Researcher: The target is a DUF4258 domain-containing protein from Chloroflexota: MTRYTRHARSQMALRRISEAEVEEVLRRYHTHYKDRQDNDIYVGHPGGRRVKVVVAKHSEPPLIITAAD

The starting binder is a nanobody, numbered sequentially along its chain: QVQLVESGGGPVEAGGSLRLSCAASGRTDSIVTLAWFRQAPGKEREFLSVLFWELGSTSIADSVKGRFTMSRDPAKITVYLQMNGLKPEDTAVYYCAAANDYLLDGPYSEKDFGDWGQGTQVTVSS

Predicted complex (target, then binder):
Amino acid sequence: MTRYTRHARSQMALRRISEAEVEEVLRRYHTHYKDRQDNDIYVGHPGGRRVKVVVAKHSEPPLIITAAD
Amino acid sequence: QVQLVESGGGPVEAGGSLRLSCAASGRTDSIVTLAWFRQAPGKEREFLSVLFWELGSTSIADSVKGRFTMSRDPAKITVYLQMNGLKPEDTAVYYCAAANDYLLDGPYSEKDFGDWGQGTQVTVSS
């Protein structure tokens, strides 16, 4: 089950990004890269808008650091 | 508001070590990212390291990788910069900074941070 940091929950609420949209990005992304802290960034278009999801490195199950549009 | 106070600077001989501390107070629940910067005479502020507070994960600038390490003490909202193998070119004022967001992309710059300490002087003699 995907886990969420307090910061991720705050940003998702602010930007109206749902957990379902985050999970869809993790299943169906078109771009994946590492940020400077070596965390994984996934980019997809759930429901037609761009969503970036940052996942803590080595997390299993995935731990979401933030999401942005 | 967040207040940041750096300490632990001072004179040190080349090859020596120092540990800097940055204690946060005030509205510390707003802190998401903490960073260290430095500014040498006549230069712009240089990014050194960043820490995501909630998880303690860090990144260190290539220029000091292998010599400098950032860490935290979660019990007292304090971050540290351990500096080893110091050189005269490390002489600078060292600043602690805080932001209320995770910083996704690109190089970190002083514009990304809203709260700053007063700085602590590190002077490395040859």
């Amino acid at each position: 089950m995907t886990r969420y940091t307090r910061h991720a929950r705050s940003q998702m609420a602010l930007r109206r990004i749902s957990e379902a949209e985050v999970e869809e990005v993790l299943r169906r992304y078109h771009t994946h890269y590492k940020d400077r802290q070596d965390n994984d960034i996934y980019v997809g278009h759930p429901g037609g808008r761009r969503v970036k999801v940052v996942v803590a490195k080595h997390s299993e199950p995935p731990l979401i650091i933030t999401a942005a549009d | 508001q967040v207040q940041l106070v750096e300490s632990g600077g001072g004179p040190v001989e080349a090859g020596g070590s120092l540990r800097l501390s940055c204690a946060a107070s005030g509205r510390t629940d707003s802190i998401v990212t903490l960073a260290w910067f430095r500014q040498a005479p006549g230069k712009e502020r240089e990014f050194l390291s960043v820490l995501f507070w909630e998880l303690g994960s860090t990144s260190i600038a290539d220029s000091v990788k292998g010599r400098f390490t950032m860490s935290r003490d979660p019990a007292k909202i304090t971050v540290y910069l351990q500096m080893n193998g110091l050189k005269p070119e490390d002489t600078a004022v060292y600043y602690c900074a805080a932001a209320n967001d995770y910083l996704l992309d690109g190089p970190y710059s002083e514009k990304d941070f809203g709260d700053w300490g007063q700085g602590t002087q590190v002077t490395v003699s040859s």

Modeller: All structures and changes in binding here are predictions, not measurements.

Researcher: Is the binder's Glu54Ser/Leu104Asn variant going to bind the target worse?

Modeller: Yes, far worse by prediction. In the parent, meaning the best design so far, Glu54 in CDR2 lies against target Thr5 and Arg6 and hydrogen-bonds to the backbone of Arg6 and His7. Serine is probably too short to do that. Binder Leu104 makes only marginal contact, but the variant cannot be placed reliably, so either swap could contribute.

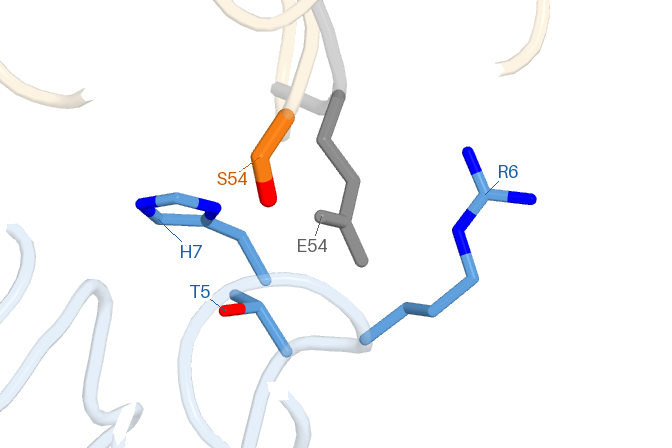
Glu54Ser is overlaid on the parent's pose by target Thr5, Arg6 and His7, with the old side chain gray, the new orange and target residues blue. Only one of the repeated predictions is pictured each time, with dashes for its possible hydrogen bonds; a bond that most other predictions lack is treated as absent in the text.

Researcher: Suppose Leu104Glu/Tyr108Met goes into the binder. What happens?

Modeller: Probably little change in predicted binding, so the parent stays. Glu104 meets target Ile41 and forms a salt bridge with target Lys52, while Met108 rests against target Arg36 as tyrosine does. Binder Tyr102 loses its backbone hydrogen bond to target His7, which may offset the new charge pair.

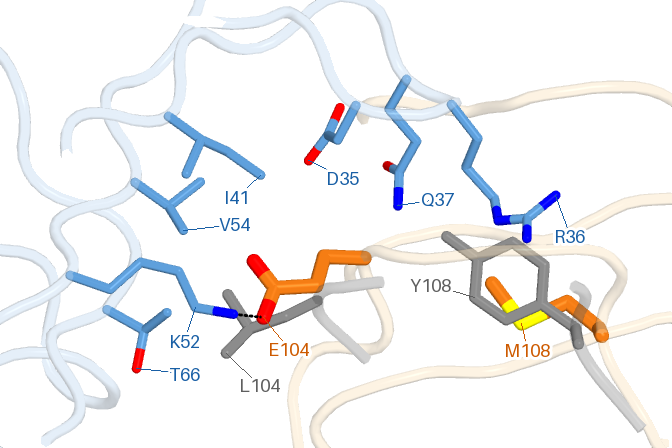
Leu104Glu/Tyr108Met is shown with target residues including Arg36, Ile41 and Lys52.

Researcher: What would you expect from Phe52Tyr/Asn100Glu?

Modeller: Expect weaker binding. The parent's Phe52 sits against target His7 and Ile65. Tyrosine keeps Ile65 and hydrogen-bonds to target Thr5, but gives up His7, and binder Leu55 loses its contact with Thr5. The added hydroxyl may cost more in packing than it earns. Binder position 100 only grazes His7 either way, though its new charge could matter.

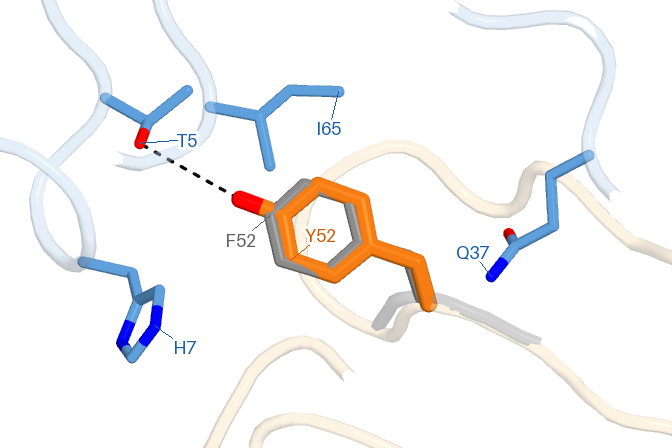
Phe52Tyr is shown among target Thr5, His7, Gln37 and Ile65.

Researcher: Gain, loss or no change from Thr58Tyr/Tyr102Thr?

Modeller: A large predicted loss, with no dependable model of the complex. The parent's Tyr102, in CDR3, nestles against target Gln37, Val54, Ile65 and Thr66. It also hydrogen-bonds to target Asp35 and Asn39 and, through its backbone, to His7. Threonine probably cannot span that site. Binder Thr58 only brushes Gln37, although extra bulk there might also hurt.

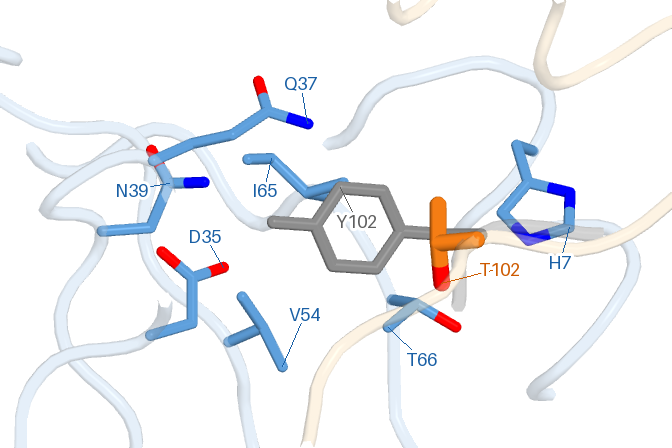
Tyr102Thr is shown with target residues including Asp35, Asn39, Val54 and Ile65.

Researcher: If I introduce Leu55Tyr/Tyr102Asn, what happens to binding?

Modeller: Predicted binding drops sharply, and the binder's position becomes uncertain. Asparagine can form hydrogen bonds but lacks the reach and broad ring of binder Tyr102. The parent's Leu55 fits against target Thr5, Leu63 and Ile65, a largely nonpolar patch where tyrosine may be too large.

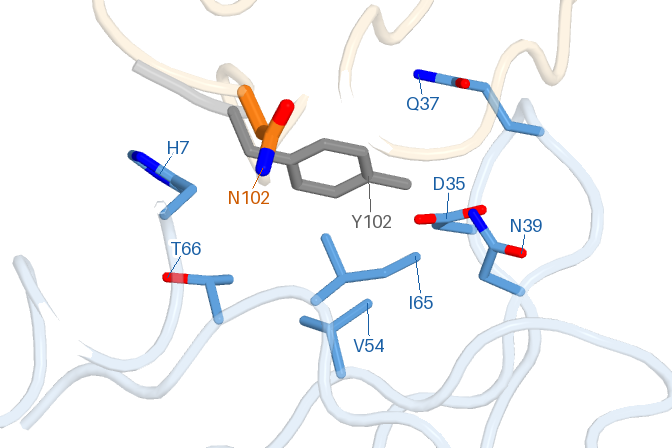
Tyr102Asn is overlaid on the parent's pose near target Asp35, Asn39 and Ile65.

Researcher: Is the Phe52Gln/Glu54Gln variant expected to keep, gain or lose binding?

Modeller: It is expected to lose a great deal, and no trustworthy arrangement emerges. Gln52 removes the aromatic ring next to target His7 and Ile65. Gln54 keeps glutamate's length but not its charge, which plausibly suits the backbone NH groups of target Arg6 and His7 at the start of a helix. The two effects cannot be separated.

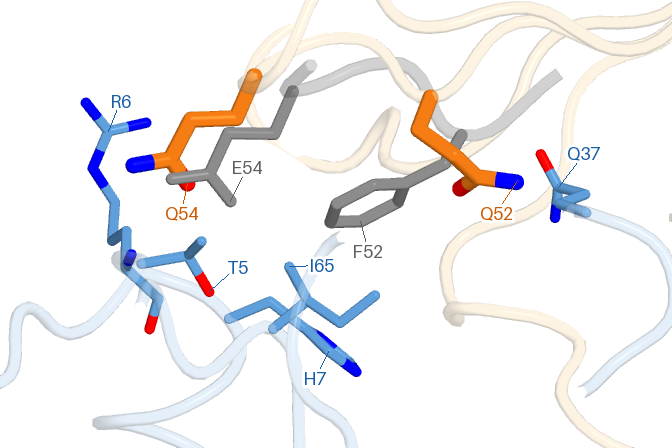
Phe52Gln/Glu54Gln is shown with target Thr5, Arg6, His7, Gln37 and Ile65.

Researcher: Is Ser57Gln/Tyr108Trp going to bind worse?

Modeller: No, about equally in the prediction, and neither swap is kept. Binder position 57 trades a hydrogen bond to target Gln37 for one to Asn39, while binder Val50 and Ser59 lose their packing against Gln37. Trp108 lies against target Arg36 just as tyrosine does, with no evident benefit from the larger ring.

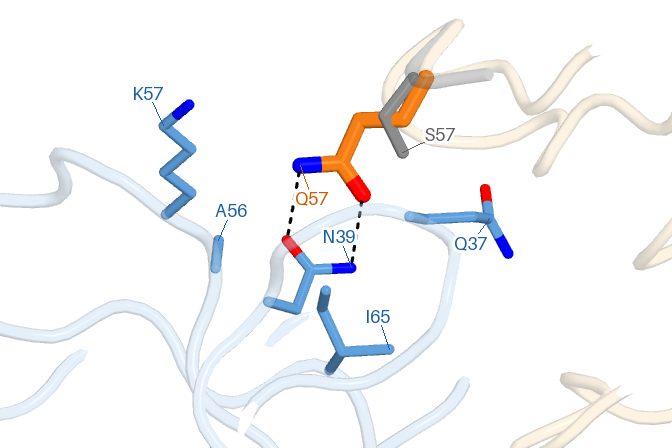
Ser57Gln is shown with target residues including Gln37 and Asn39.

Researcher: Suppose the binder carries Asn100Pro/Tyr102Gly. What becomes of its binding?

Modeller: It is predicted to weaken greatly, leaving no clear binding mode. Glycine strips away the whole Tyr102 side chain, which in the parent ties the binder to the target's strands. Binder Asn100 has little contact to lose, but proline restricts the backbone and might reshape CDR3.

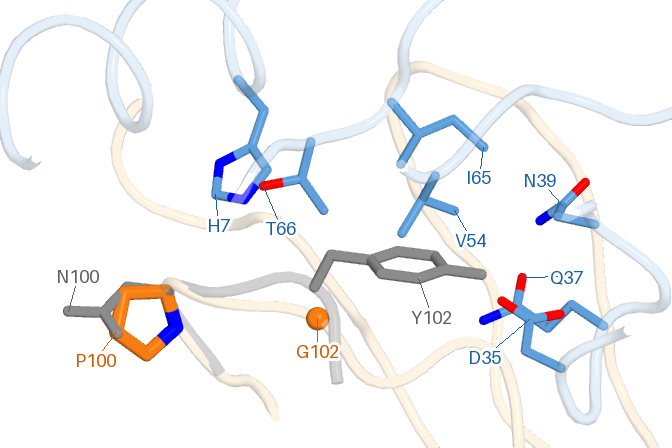
Asn100Pro/Tyr102Gly is overlaid on the parent's pose near target His7, Asp35, Asn39 and Ile65.

Researcher: What should I expect with Asp29Phe/Phe52Tyr?

Modeller: Expect much weaker binding. Asp29 in CDR1 skims target Arg6, whereas phenylalanine finds no lasting contact. Tyr52 again exchanges target His7 for a hydrogen bond to Thr5. Binder Leu55 again loses Thr5, and binder Tyr102 loses target Gln37, though binder Asp105 gains packing with target Tyr33. The repeat casts suspicion on Tyr52, and removing a negative charge near Arg6 may add to the harm.

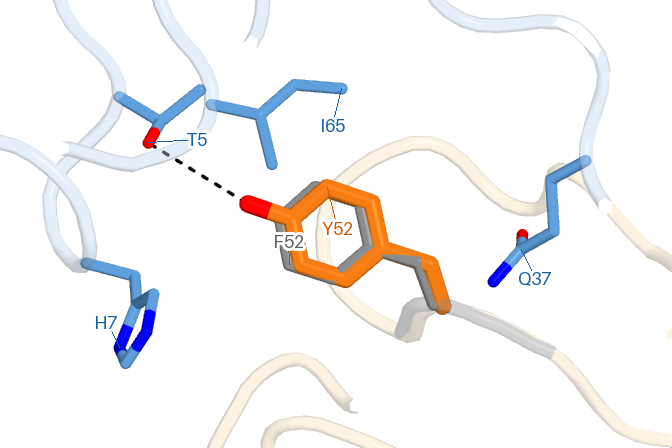
Phe52Tyr is shown beside target Thr5, His7, Gln37 and Ile65.

Researcher: Gain, loss or no change from Glu54Tyr/Asp105Lys?

Modeller: A heavy computed loss, without a credible placement on the target. The parent's Asp105 hydrogen-bonds to target Tyr33 and forms a salt bridge with target Lys52, so lysine there would probably be repelled. Tyr54 also removes the carboxylate that engages the backbone of the target's helix.

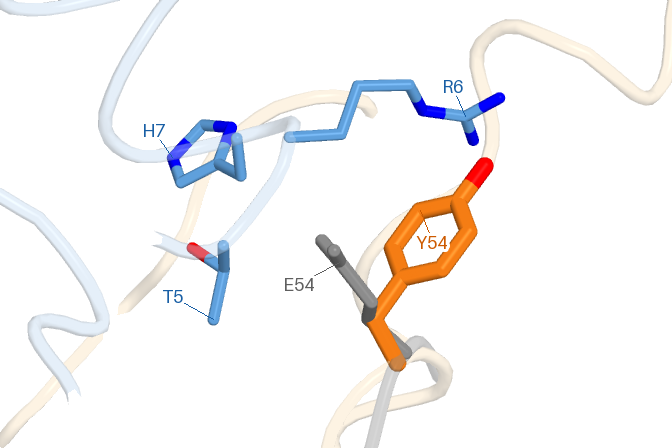
Glu54Tyr is overlaid on the parent's pose by target Thr5, Arg6 and His7.

Researcher: If I make Glu54Val/Tyr108Asp, what happens?

Modeller: Modelled binding falls steeply. Valine's side chain cannot accept the hydrogen bonds that binder Glu54 does. Asp108 could in principle pair with target Arg36, but offers much less surface than tyrosine for it to lie against. The complex is too uncertain to tell which matters more.

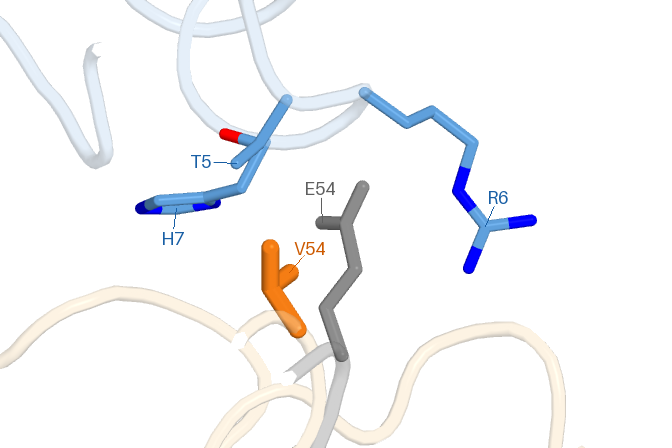
Glu54Val is superimposed on the parent's pose beside target Thr5, Arg6 and His7.

Researcher: Should Asp101Ser/Tyr108Leu keep, gain or lose binding?

Modeller: It is predicted to gain, and this variant becomes the parent. Ser101 gives up aspartate's hydrogen bond to target His7, while Leu108 maintains the contact with target Arg36. The backbones of binder Leu103 and Leu104 now hydrogen-bond to Arg36, and binder Asp105 settles against target Tyr33. Leucine may let CDR3 close around the arginine, but neither swap is tested alone.

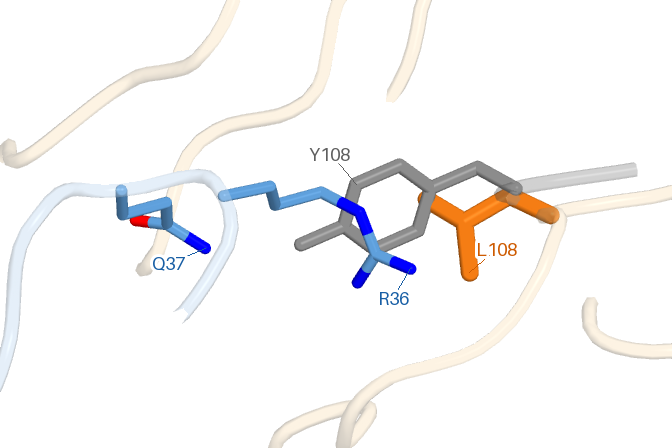
Tyr108Leu is shown with target Arg36 and Gln37.

Researcher: On that parent, is Tyr102Arg/Leu103Asn going to bind worse?

Modeller: Yes, far worse by prediction, with no settled binding mode. Arginine is long, but puts a flexible, charged chain where the binder's ring meets nonpolar target Val54 and Ile65. Binder Leu103 bonds to target Arg36 through its backbone, which asparagine could also do unless the loop changes shape.

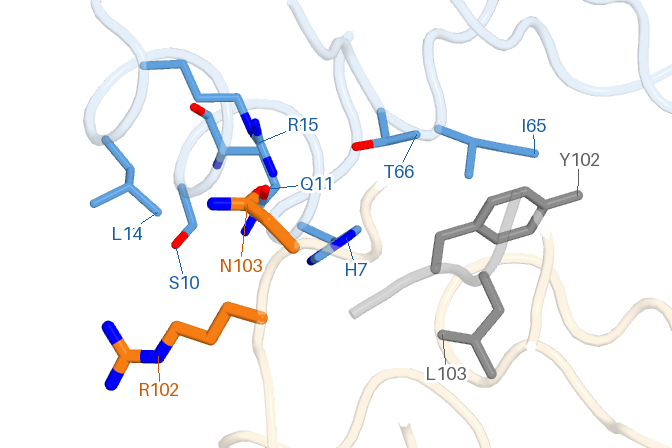
Tyr102Arg/Leu103Asn is overlaid on the parent's pose with target residues including His7, Gln11, Ile65 and Thr66.

Researcher: Suppose Ser57Tyr/Leu108Pro is introduced. What follows?

Modeller: Binding is expected to weaken severely, and the binder cannot be positioned with confidence. Tyrosine may crowd the spot where the parent's small Ser57 hydrogen-bonds to target Gln37. Proline replaces the leucine against target Arg36 and could distort the surrounding loop.

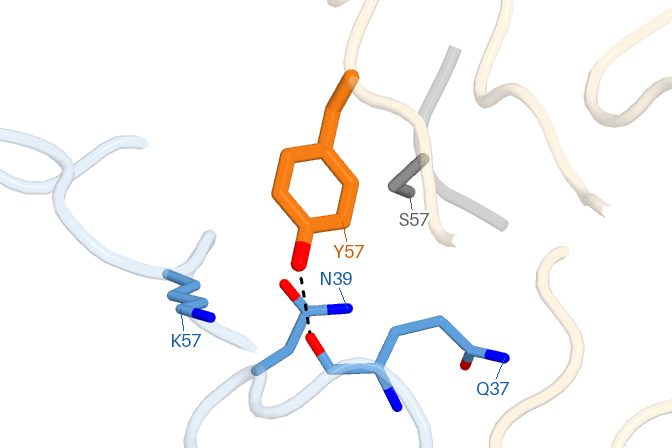
Ser57Tyr is shown near target Gln37, Asn39 and Lys57.

Researcher: What would you expect if Glu54Ala/Thr58Ser were applied?

Modeller: Expect far weaker binding, with no reliable complex. Thr58Ser is a mild change at the edge of the interface, whereas alanine removes the side-chain bonds to the backbone of target Arg6 and His7. Losing binder Glu54 is the likelier cause, in line with the other variants that replace it.

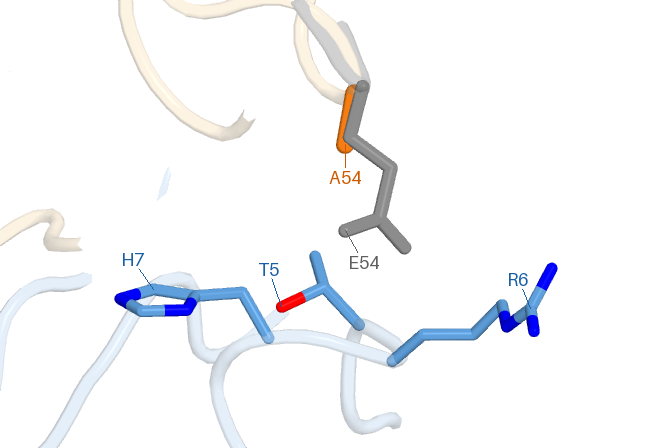
Glu54Ala is overlaid on the parent's pose next to target Thr5, Arg6 and His7.

Researcher: Gain, loss or no change from Gly106Ser/Leu108Ile?

Modeller: Essentially no predicted change, so the parent stands. Ser106 hydrogen-bonds to target Arg36 in place of glycine's backbone bond, and Ile108 preserves the packing there. Binder Phe52 loses target His7, binder Leu104 loses its bond to Arg36, and binder Asp105 loses its packing with target Tyr33. The contacts do not explain why those losses cost so little.

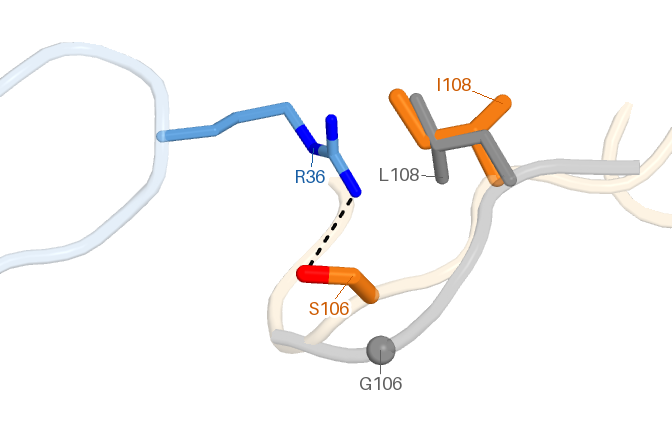
Gly106Ser/Leu108Ile is shown with target Arg36.

Researcher: If I introduce Phe52Val/Tyr102Gln, what happens to binding?

Modeller: Computed binding decreases greatly, and no convincing pose remains. Both of the binder's rings against target Ile65 are removed. Valine is nonpolar but short, and glutamine offers hydrogen bonds without a ring's surface, so probably neither fills the space left behind.

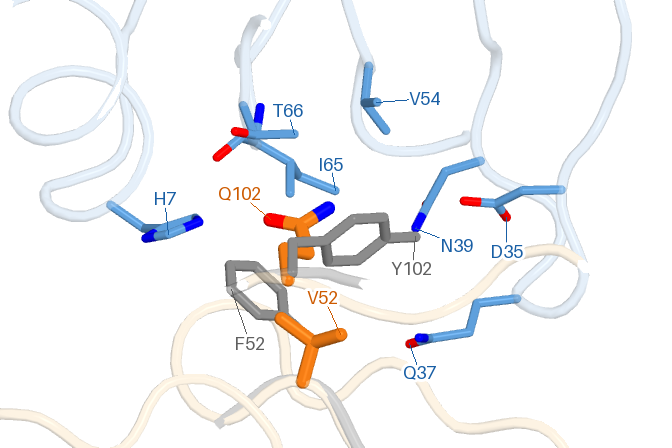
Phe52Val/Tyr102Gln is overlaid on the parent's pose near target His7, Asp35, Asn39 and Ile65.

Researcher: Is Ser101Asp/Pro107Ser expected to keep, gain or lose binding?

Modeller: It is expected to gain, and both swaps are kept. Asp101 restores the hydrogen bond to target His7. Pro107 hardly meets target Arg36, whereas Ser107 bonds to it through the backbone, perhaps because the loop is freer. Binder Thr58 gains a backbone bond to target Lys57, and binder Leu104 now presses against target Lys52 and Val54. Together these appear to outweigh the contacts that binder Ser57, Ser59 and Tyr102 lose with target Gln37, Arg36 and His7, respectively.

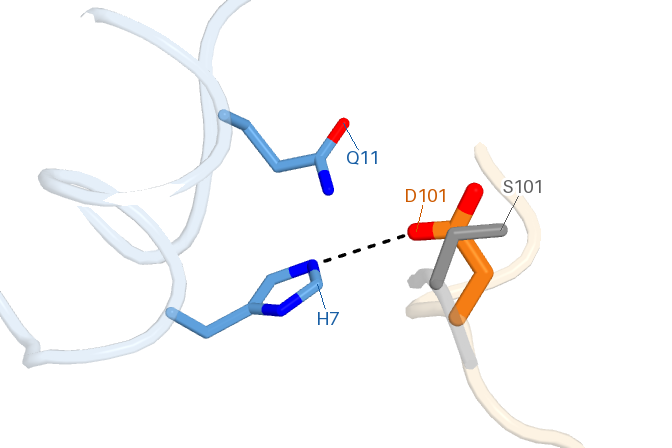
Ser101Asp is shown with target His7 and Gln11.

Researcher: Which design comes out best overall?

Modeller: That last variant, whose predicted binding is far better than the start's and whose interface is modelled with confidence. With Asp101 restored, its net change is Pro107Ser/Tyr108Leu: QVQLVESGGGPVEAGGSLRLSCAASGRTDSIVTLAWFRQAPGKEREFLSVLFWELGSTSIADSVKGRFTMSRDPAKITVYLQMNGLKPEDTAVYYCAAANDYLLDGSLSEKDFGDWGQGTQVTVSS

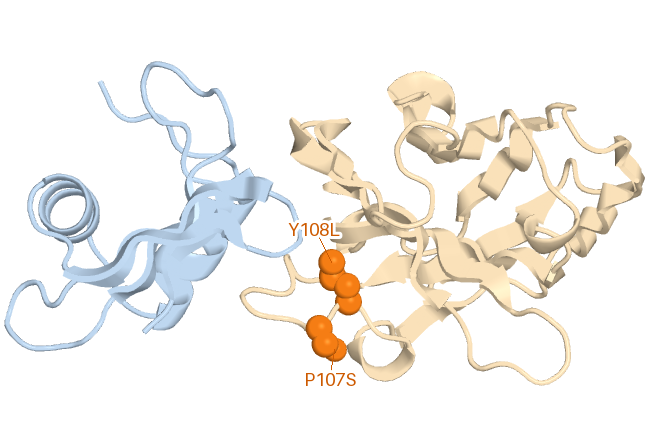
The whole final complex shows the target in pale blue and the binder in pale orange, with the Pro107Ser/Tyr108Leu side chains as orange spheres.

Researcher: What does this target want from a binder?

Modeller: The predictions favor keeping binder Glu54, whose carboxylate meets the backbone of the target's helix, and binder Tyr102, which combines ring packing with hydrogen bonds to target Asp35 and Asn39. Every variant replacing either fares far worse, though always with a second swap. They also favor nonpolar Phe52 and Leu55 on the binder against target Ile65. Binder Asp105 supplies a negative charge for target Lys52, while binder Asp101 bonds to target His7 but appears dispensable.

The room for improvement seems to lie in CDR3 around target Arg36, where both predicted gains add backbone hydrogen bonds. Binder position 108 tolerates several sizeable hydrophobic side chains, and the best design pairs leucine there with Ser107. On the evidence of paired swaps, avoid giving the binder aspartate or proline at 108, lysine at 105, tyrosine at 57, or a smaller or more polar residue at 52.